A binder for this site on the DUF6795 domain-containing protein of Vibrio vulnificus faces a mixed chemical problem: aromatic and aliphatic side chains, carried largely on strands, lie beside acidic, basic and polar groups. It must cover the former without burying the latter unpartnered. All structures and binding effects described here are computed predictions, not laboratory measurements.

The target sequence is: MNKYVLSPEISGHLTLDGKILENKEIYLECGFLKYRYNDETKTDLNGYFHFDPMIHSQWLKKSPLNQSYSYIGIYIIIEKEKIYLWESLFGYNQPFDFIVNNLKNLNCDLSTSEYLYYFKNTIVPNGVDLMLLSRCDIKGYKRREKYESI

The starting binder, a 126-residue nanobody, is: QVQLVESGGGLVQAGGSLRLSCAASGRTFSLPAMGWFRQAPGKEREIVGAIVLMGGNTYYADSVRGRVTISRDYAQNTVYLQMNSLKPEDTAVYYCAASRNLDTSGIDEEDYYDYWGQGTQVTVSS

Co-folded model of the target and the binder:
């Protein structure tokens, strides 16, 4: 039995233009290979939310995982539209440290624009920078740029 | 839902160059791969090449290797296909495609891709 950490523990805080959003539903989607997992929670009276870690267990030994990706998406729904707080896509069976560290104290304001955050690739020397997309306060990045969907 | 729109097709002389663009709309960050396919008259649609979102690795079909380059502008949600040294046999409708499948081992197969553009015609005159 092989275990894959699809998402670490997530603890965050949600505001809109600096104002606490209480009792707001937050959704988590994790993807790995062909599998999709969903969870949901609500912000408390002070705007805090939490998700337990998400683990995938697989009976058969892994296929070539260097060709596979793990997805984490955190979003809310406003007027039937998904508004993302965080999206990351990475290729291994455990989250990078920058993902774990940011998700354990994730401060998000819905009025903030989304940015692509670039991190040094610690797995491949001189490798392409690793990316995540978020409107939350992200730390430890090398650089960022504003993200605009067409 | 993701929408893909190709542009940049047209008529070009043999030996020339052409750059195709694929503009993606909707939520695309969760798409691990995007690719270019082509279909010549009377033939099956075939892969031209593909790019993986993370790491930027590219795949190219043997028939175009060395003559094409795929690149992606993550901030603009656009994928490009630069084609050089064009030949009359490159005449085809070119399609942009994208996949939600997180297992990229099938990146060179048509059934790996979930979203398709409408296609743009490229005609290479002799």

Numbering is sequential along each chain rather than by an antibody scheme. Each step mutates the binder and is compared with the parent sequence, the best design up to that point.

The p.Phe29Leu mutation, in CDR1, is predicted to spare affinity for the target. Phenylalanine lies against target Glu87, Ser88, Leu116, Met131, Leu132 and Leu133, whereas leucine keeps only Glu87 and Ser88. Binder Ser30 leaves target Tyr71, but binder Thr28 gains a hydrogen bond to target Tyr147 through its backbone, which may compensate. The parent sequence stands.

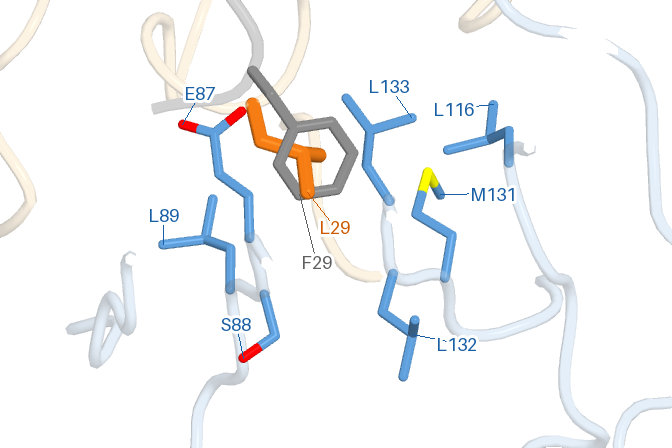
The p.Phe29Leu mutation, old side chain in gray and new in orange, with target residues including Glu87, Ser88 and Met131 in blue. The close-ups each come from a single predicted structure, whose polar contacts are dashed; the text follows the consensus of the predictions, so the two can differ.

Provided p.Phe29Thr, p.Ser30Arg and p.Ser105Thr are present, the binder's predicted hold loosens greatly. No reliable pose emerges, and the set is dropped. In the parent sequence, Phe29 covers a largely hydrophobic patch, Ser30 touches target Tyr71, and Ser105 in CDR3 grazes target Gln67. Threonine may be too small and polar for that patch, although the effects cannot be separated.

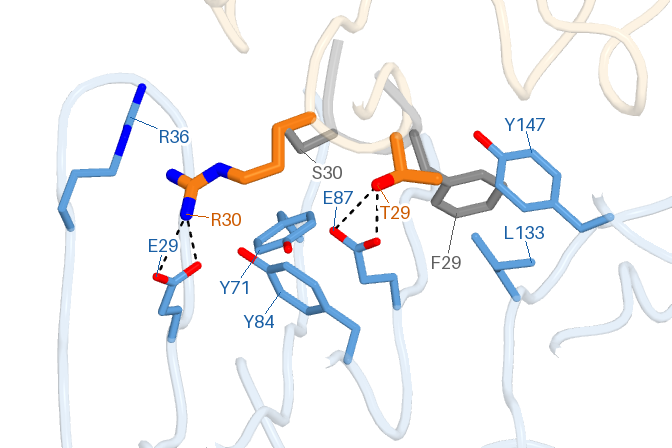
The p.Phe29Thr and p.Ser30Arg mutations, with target Tyr71, Glu87 and Leu133.

The next step combines p.Arg27Leu, p.Phe29Ser and p.Ser105Asn, and is predicted to bind far more loosely. The model cannot place this binder with confidence. Leucine cannot reproduce the salt bridges from Arg27 in CDR1 to target Glu87 and Glu114, and serine offers little of the nonpolar surface of Phe29. Either loss could matter, and none of these mutations is kept.

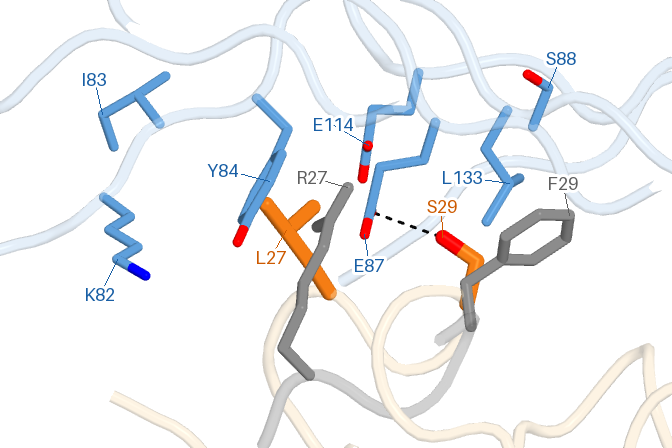
The p.Phe29Ser and p.Arg27Leu mutations, with target Tyr84, Glu87, Glu114 and Leu133.

The p.Gly55Asn and p.Asp108Gly mutations together leave predicted affinity about unchanged. In CDR2, Asn55 hydrogen-bonds to target Tyr69 where glycine only brushed target Val128. However, the backbone of binder Met54 loses its own bond to that tyrosine, and binder Leu53 leaves target Leu89, suggesting an even trade. Position 108 has no persistent contact in either form, and the pair is not adopted.

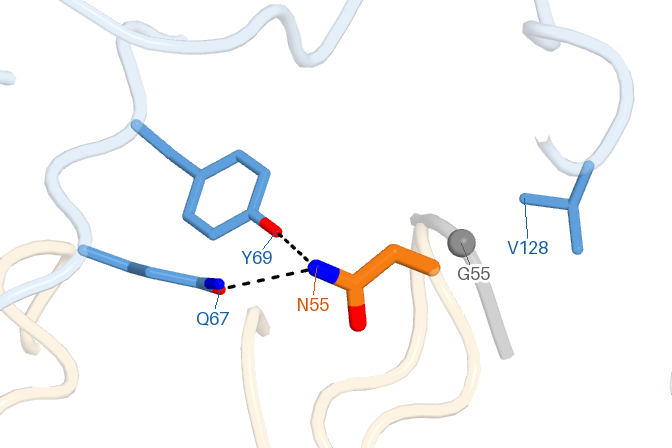
The p.Gly55Asn mutation, with target Gln67, Tyr69 and Val128.

With p.Leu102Gln in CDR3, the binder's hold is expected to loosen drastically. Leu102 nestles among target Gly31, Phe32, Leu33, Tyr69 and Tyr71, and shares a backbone hydrogen bond with that Tyr69. Glutamine yields no dependable pose, presumably because its amide is costly to bury in such nonpolar surroundings. Leucine stays.

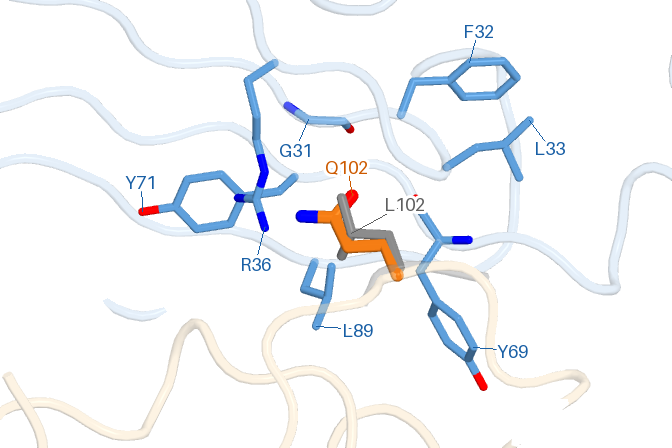
The p.Leu102Gln mutation, with target Phe32, Leu33, Tyr69 and Tyr71.

Combining p.Arg27Glu, p.Thr28Ala and p.Arg100Thr gives a design predicted to be far looser than the parent sequence. It has no trustworthy pose and is discarded. Thr28 had only skimmed target Tyr147, and Arg100 in CDR3 had bonded to target Arg36 through its backbone. Repulsion between Glu27 and target Glu87 and Glu114 is a plausible cause, though it is not tested alone.

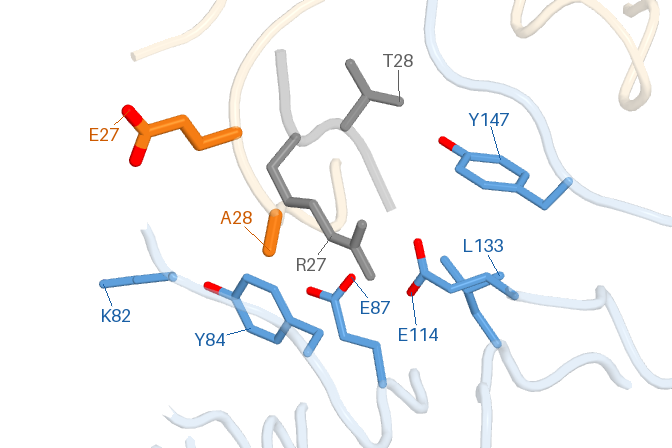
The p.Arg27Glu and p.Thr28Ala mutations laid onto the earlier design's pose, with target Glu87, Glu114 and Tyr147.

The p.Arg27Lys and p.Arg100Tyr mutations spare the computed affinity. Lysine retains the salt bridges to target Glu87 and Glu114 and still rests on target Tyr84, while Tyr100 keeps the backbone bond to target Arg36. Position 27 thus appears to need a positive charge more than arginine specifically. The parent sequence is unchanged.

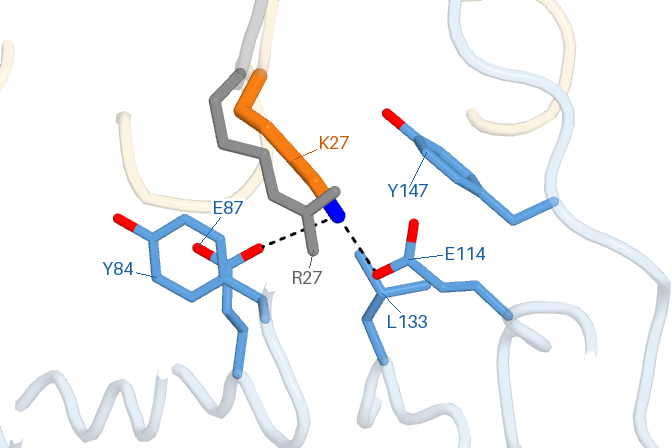
The p.Arg27Lys mutation, with target Tyr84, Glu87 and Glu114.

Provided p.Phe29Leu and p.Leu31Tyr are both present, the predicted hold tightens. Leu29 contacts target Glu87, Ser88, Leu89 and Met131. Binder Thr28 packs against and hydrogen-bonds to target Tyr147, while binder Ser30 leaves target Tyr71. Since p.Phe29Leu alone is neutral, Tyr31 seems to contribute, yet neither it nor the leucine it replaces touches the target steadily. An effect on the shape of CDR1 is possible. Both mutations enter the parent sequence.

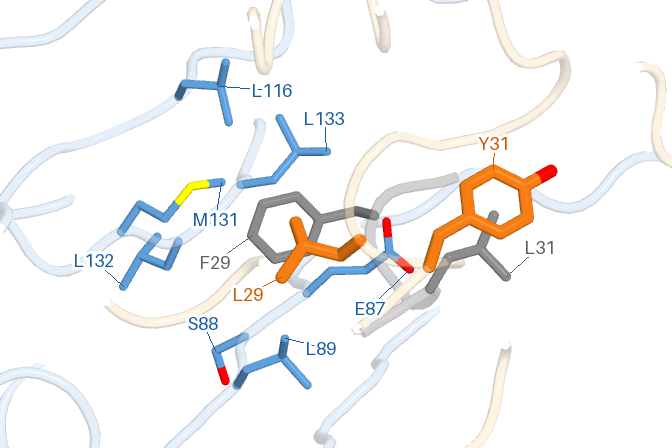
The p.Phe29Leu and p.Leu31Tyr mutations, with target Glu87, Ser88, Leu89 and Met131.

A binder carrying p.Met54Gln in CDR2 is predicted to be looser than the parent sequence. Methionine packs against target Tyr69 and Leu89 and bonds to the tyrosine through its backbone; glutamine abandons Tyr69 and lies against target Leu89 and Leu130. The pose shifts, separating binder Leu29 from target Met131 and breaking the backbone-to-backbone bond between binder Thr104 and target Gln67. Methionine, apparently better suited to this nonpolar surface, is retained.

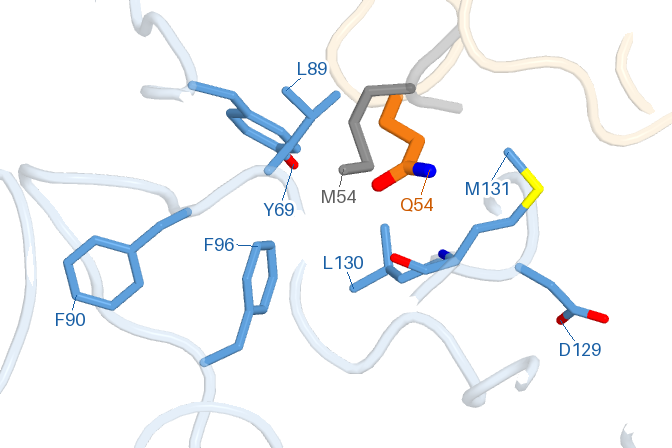
The p.Met54Gln mutation, with target Tyr69, Leu89 and Leu130.

The p.Thr104Val mutation in CDR3 has little effect on modelled affinity. Valine, similar in shape but lacking the hydroxyl, gives up the side-chain hydrogen bond to the backbone of target Gln67 and packs on that residue instead. The main-chain bond to it and the contact with target Tyr69 persist, so the hydroxyl appears dispensable. Valine is not carried forward.

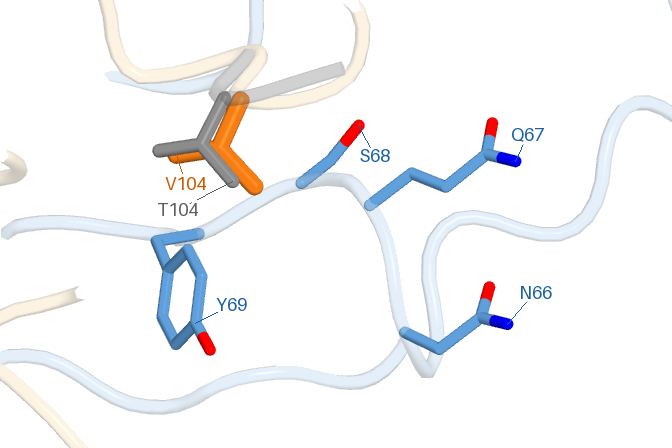
The p.Thr104Val mutation, with target Gln67, Ser68 and Tyr69.

When p.Pro32Val, p.Val52Ile and p.Gly55Asn are introduced together, the hold is expected to tighten. All converge on target Tyr69: Val32 in CDR1 makes a contact that proline lacked, Ile52 in CDR2 packs where valine only grazed, and Asn55 forms a hydrogen bond. Binder Thr28 also reaches target Leu116, although the Leu53 contact and Met54 backbone bond are again lost. Fuller enclosure of the tyrosine may explain the gain, but no single mutation can be credited. All three join the parent sequence.

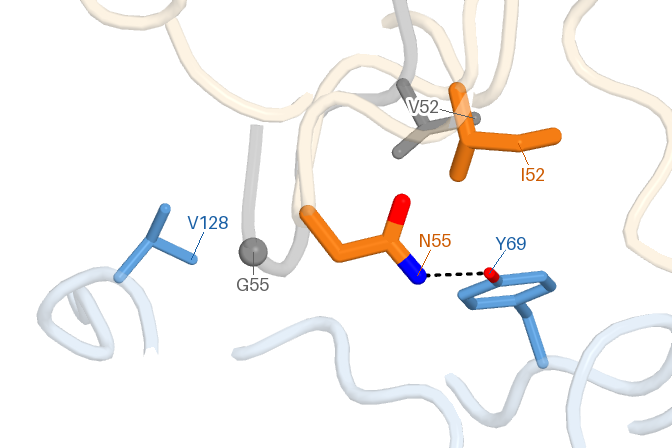
The p.Gly55Asn and p.Val52Ile mutations, with target Tyr69 and Val128.

With p.Asn55Phe, predicted binding is looser. The hydrogen bond to target Tyr69 gives way to packing against target Tyr69, Leu89, Phe96 and Ile123, but in a different pose. The ring may be too bulky for the previous arrangement, and the added hydrophobic contact brings no net benefit. Asparagine remains.

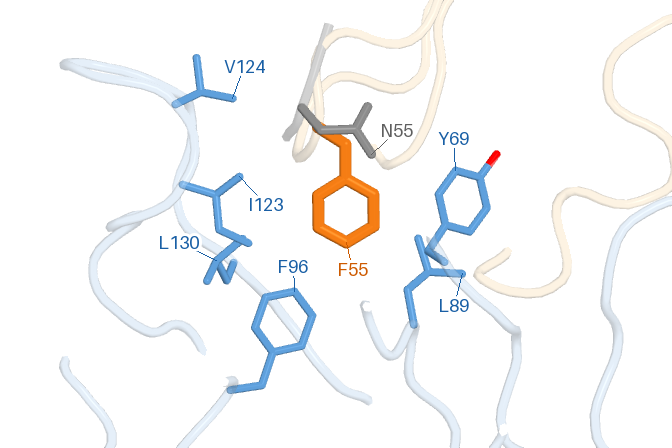
The p.Asn55Phe mutation, with the old binder laid onto the new pose, and target Tyr69, Leu89, Phe96 and Ile123.

The p.Asp103Ile mutation in CDR3 severely compromises predicted affinity. Both side chains lie against target Leu33. Elsewhere, binder Leu102 loses target Tyr71 and binder Thr28 loses target Leu116, which framework Tyr74 now touches. These modest changes do not readily explain so large an effect. The aspartate is kept.

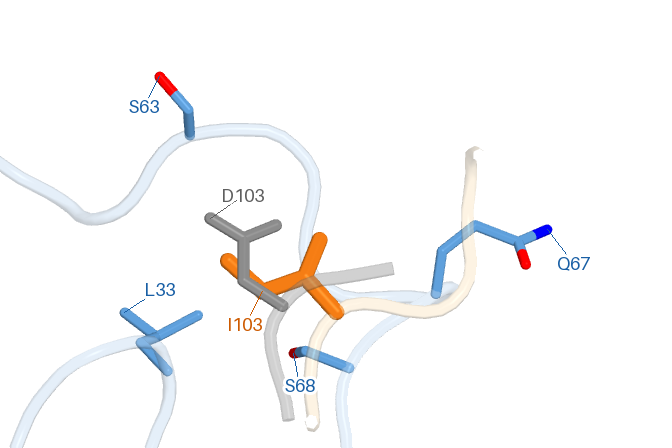
The p.Asp103Ile mutation, with target Leu33, Ser63 and Gln67.

Provided p.Thr104Ala is present, the modelled hold tightens. Alanine lacks the hydroxyl that bonded to target Gln67, but preserves the backbone-to-backbone bond and the packing on target Tyr69. Since valine also removes the hydroxyl and is neutral, the benefit probably comes from a smaller, unbranched side chain that seats the loop more easily. Alanine enters the parent sequence.

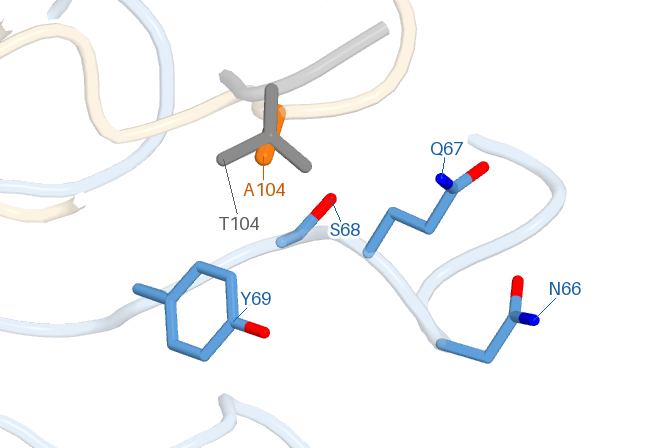
The p.Thr104Ala mutation, with target Gln67, Ser68 and Tyr69.

The pairing of p.Asn55Thr and p.Ser105Ala is predicted to be looser than the parent sequence. By now Asn55 only skims target Tyr69 and Val128, as does threonine, and either residue at 105 merely grazes target Gln67. The losses lie elsewhere, in contacts the current parent has acquired: binder Thr28 leaves target Met131, and binder Asp103 loses a salt bridge to target Lys62. The effect seems indirect, and neither mutation is kept.

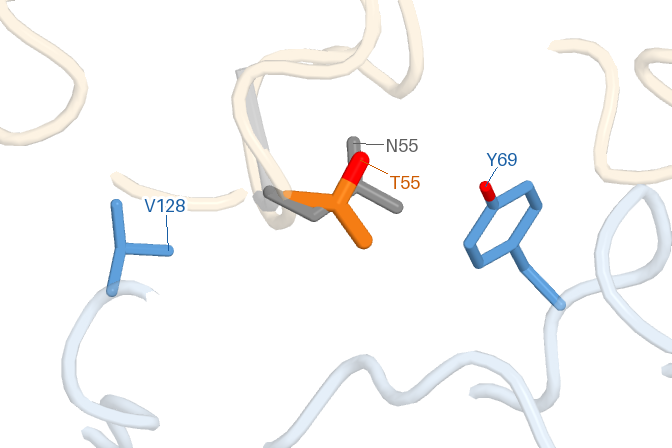
The p.Asn55Thr mutation, with target Tyr69 and Val128.

Together, p.Leu29Phe, p.Asn55Asp and p.Ala104Thr greatly compromise computed affinity. Phe29 recovers its broad patch and Asp55 hydrogen-bonds to target Tyr69, but Thr104 bonds to target Gln67 only through its side chain. Binder Thr28 also leaves target Met131 and Tyr147, and the bridge from binder Asp103 to target Lys62 disappears. These losses may outweigh the added packing, though the cause cannot be isolated. The set is rejected.

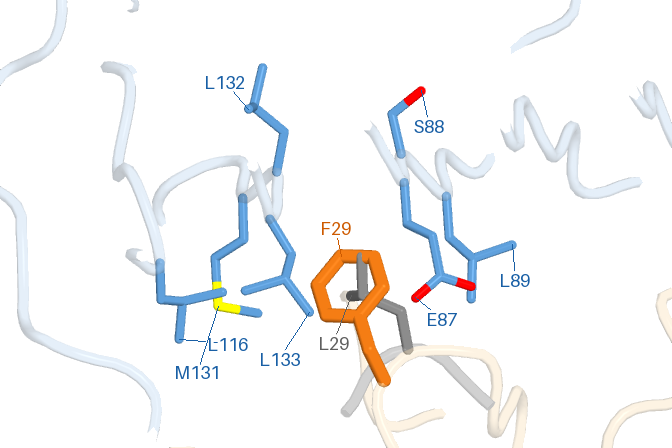
The p.Leu29Phe mutation, with target Glu87, Leu116, Met131, Leu132 and Leu133.

The best design overall carries p.Phe29Leu, p.Leu31Tyr, p.Pro32Val, p.Val52Ile, p.Gly55Asn and p.Thr104Ala. It is predicted to bind far better than the starting nanobody, with a confidently modelled interface.

Its sequence is: QVQLVESGGGLVQAGGSLRLSCAASGRTLSYVAMGWFRQAPGKEREIVGAIILMNGNTYYADSVRGRVTISRDYAQNTVYLQMNSLKPEDTAVYYCAASRNLDASGIDEEDYYDYWGQGTQVTVSS

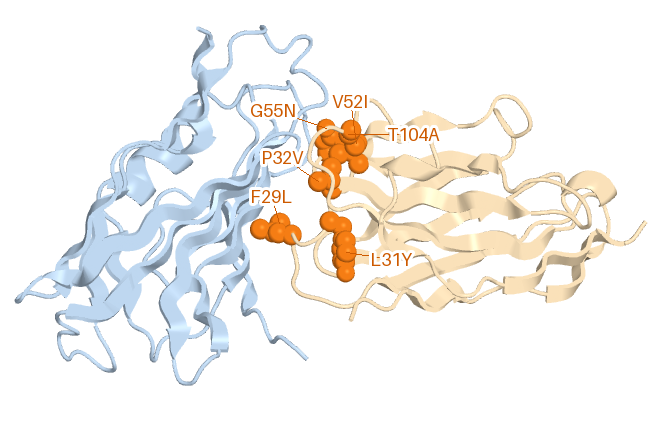
The whole final complex, with the target in pale blue, the binder in pale orange and side chains that differ from the start as orange spheres.

For this target, the predictions favor a nonpolar enclosure of its Tyr69, supplied by binder Val32, Ile52, Met54, Leu102 and Ala104. Leu102 also fills the hollow by target Phe32, Leu33 and Tyr71. Position 104 does best when small, with its backbone bonded to target Gln67, and position 103 prefers aspartate, which can pair with target Lys62. In CDR1, the models favor a positive charge at 27 facing target Glu87 and Glu114, with threonine at 28 against target Tyr147. They also favor a hydrophobic residue at 29, best seen as leucine accompanied by Tyr31.

The predictions disfavor glutamine at binder positions 54 and 102, isoleucine at 103 and phenylalanine at 55, where asparagine is retained. Less certainly, because these changes appear only in combination, they argue against removing or reversing the charge at 27 and against small polar residues at 29.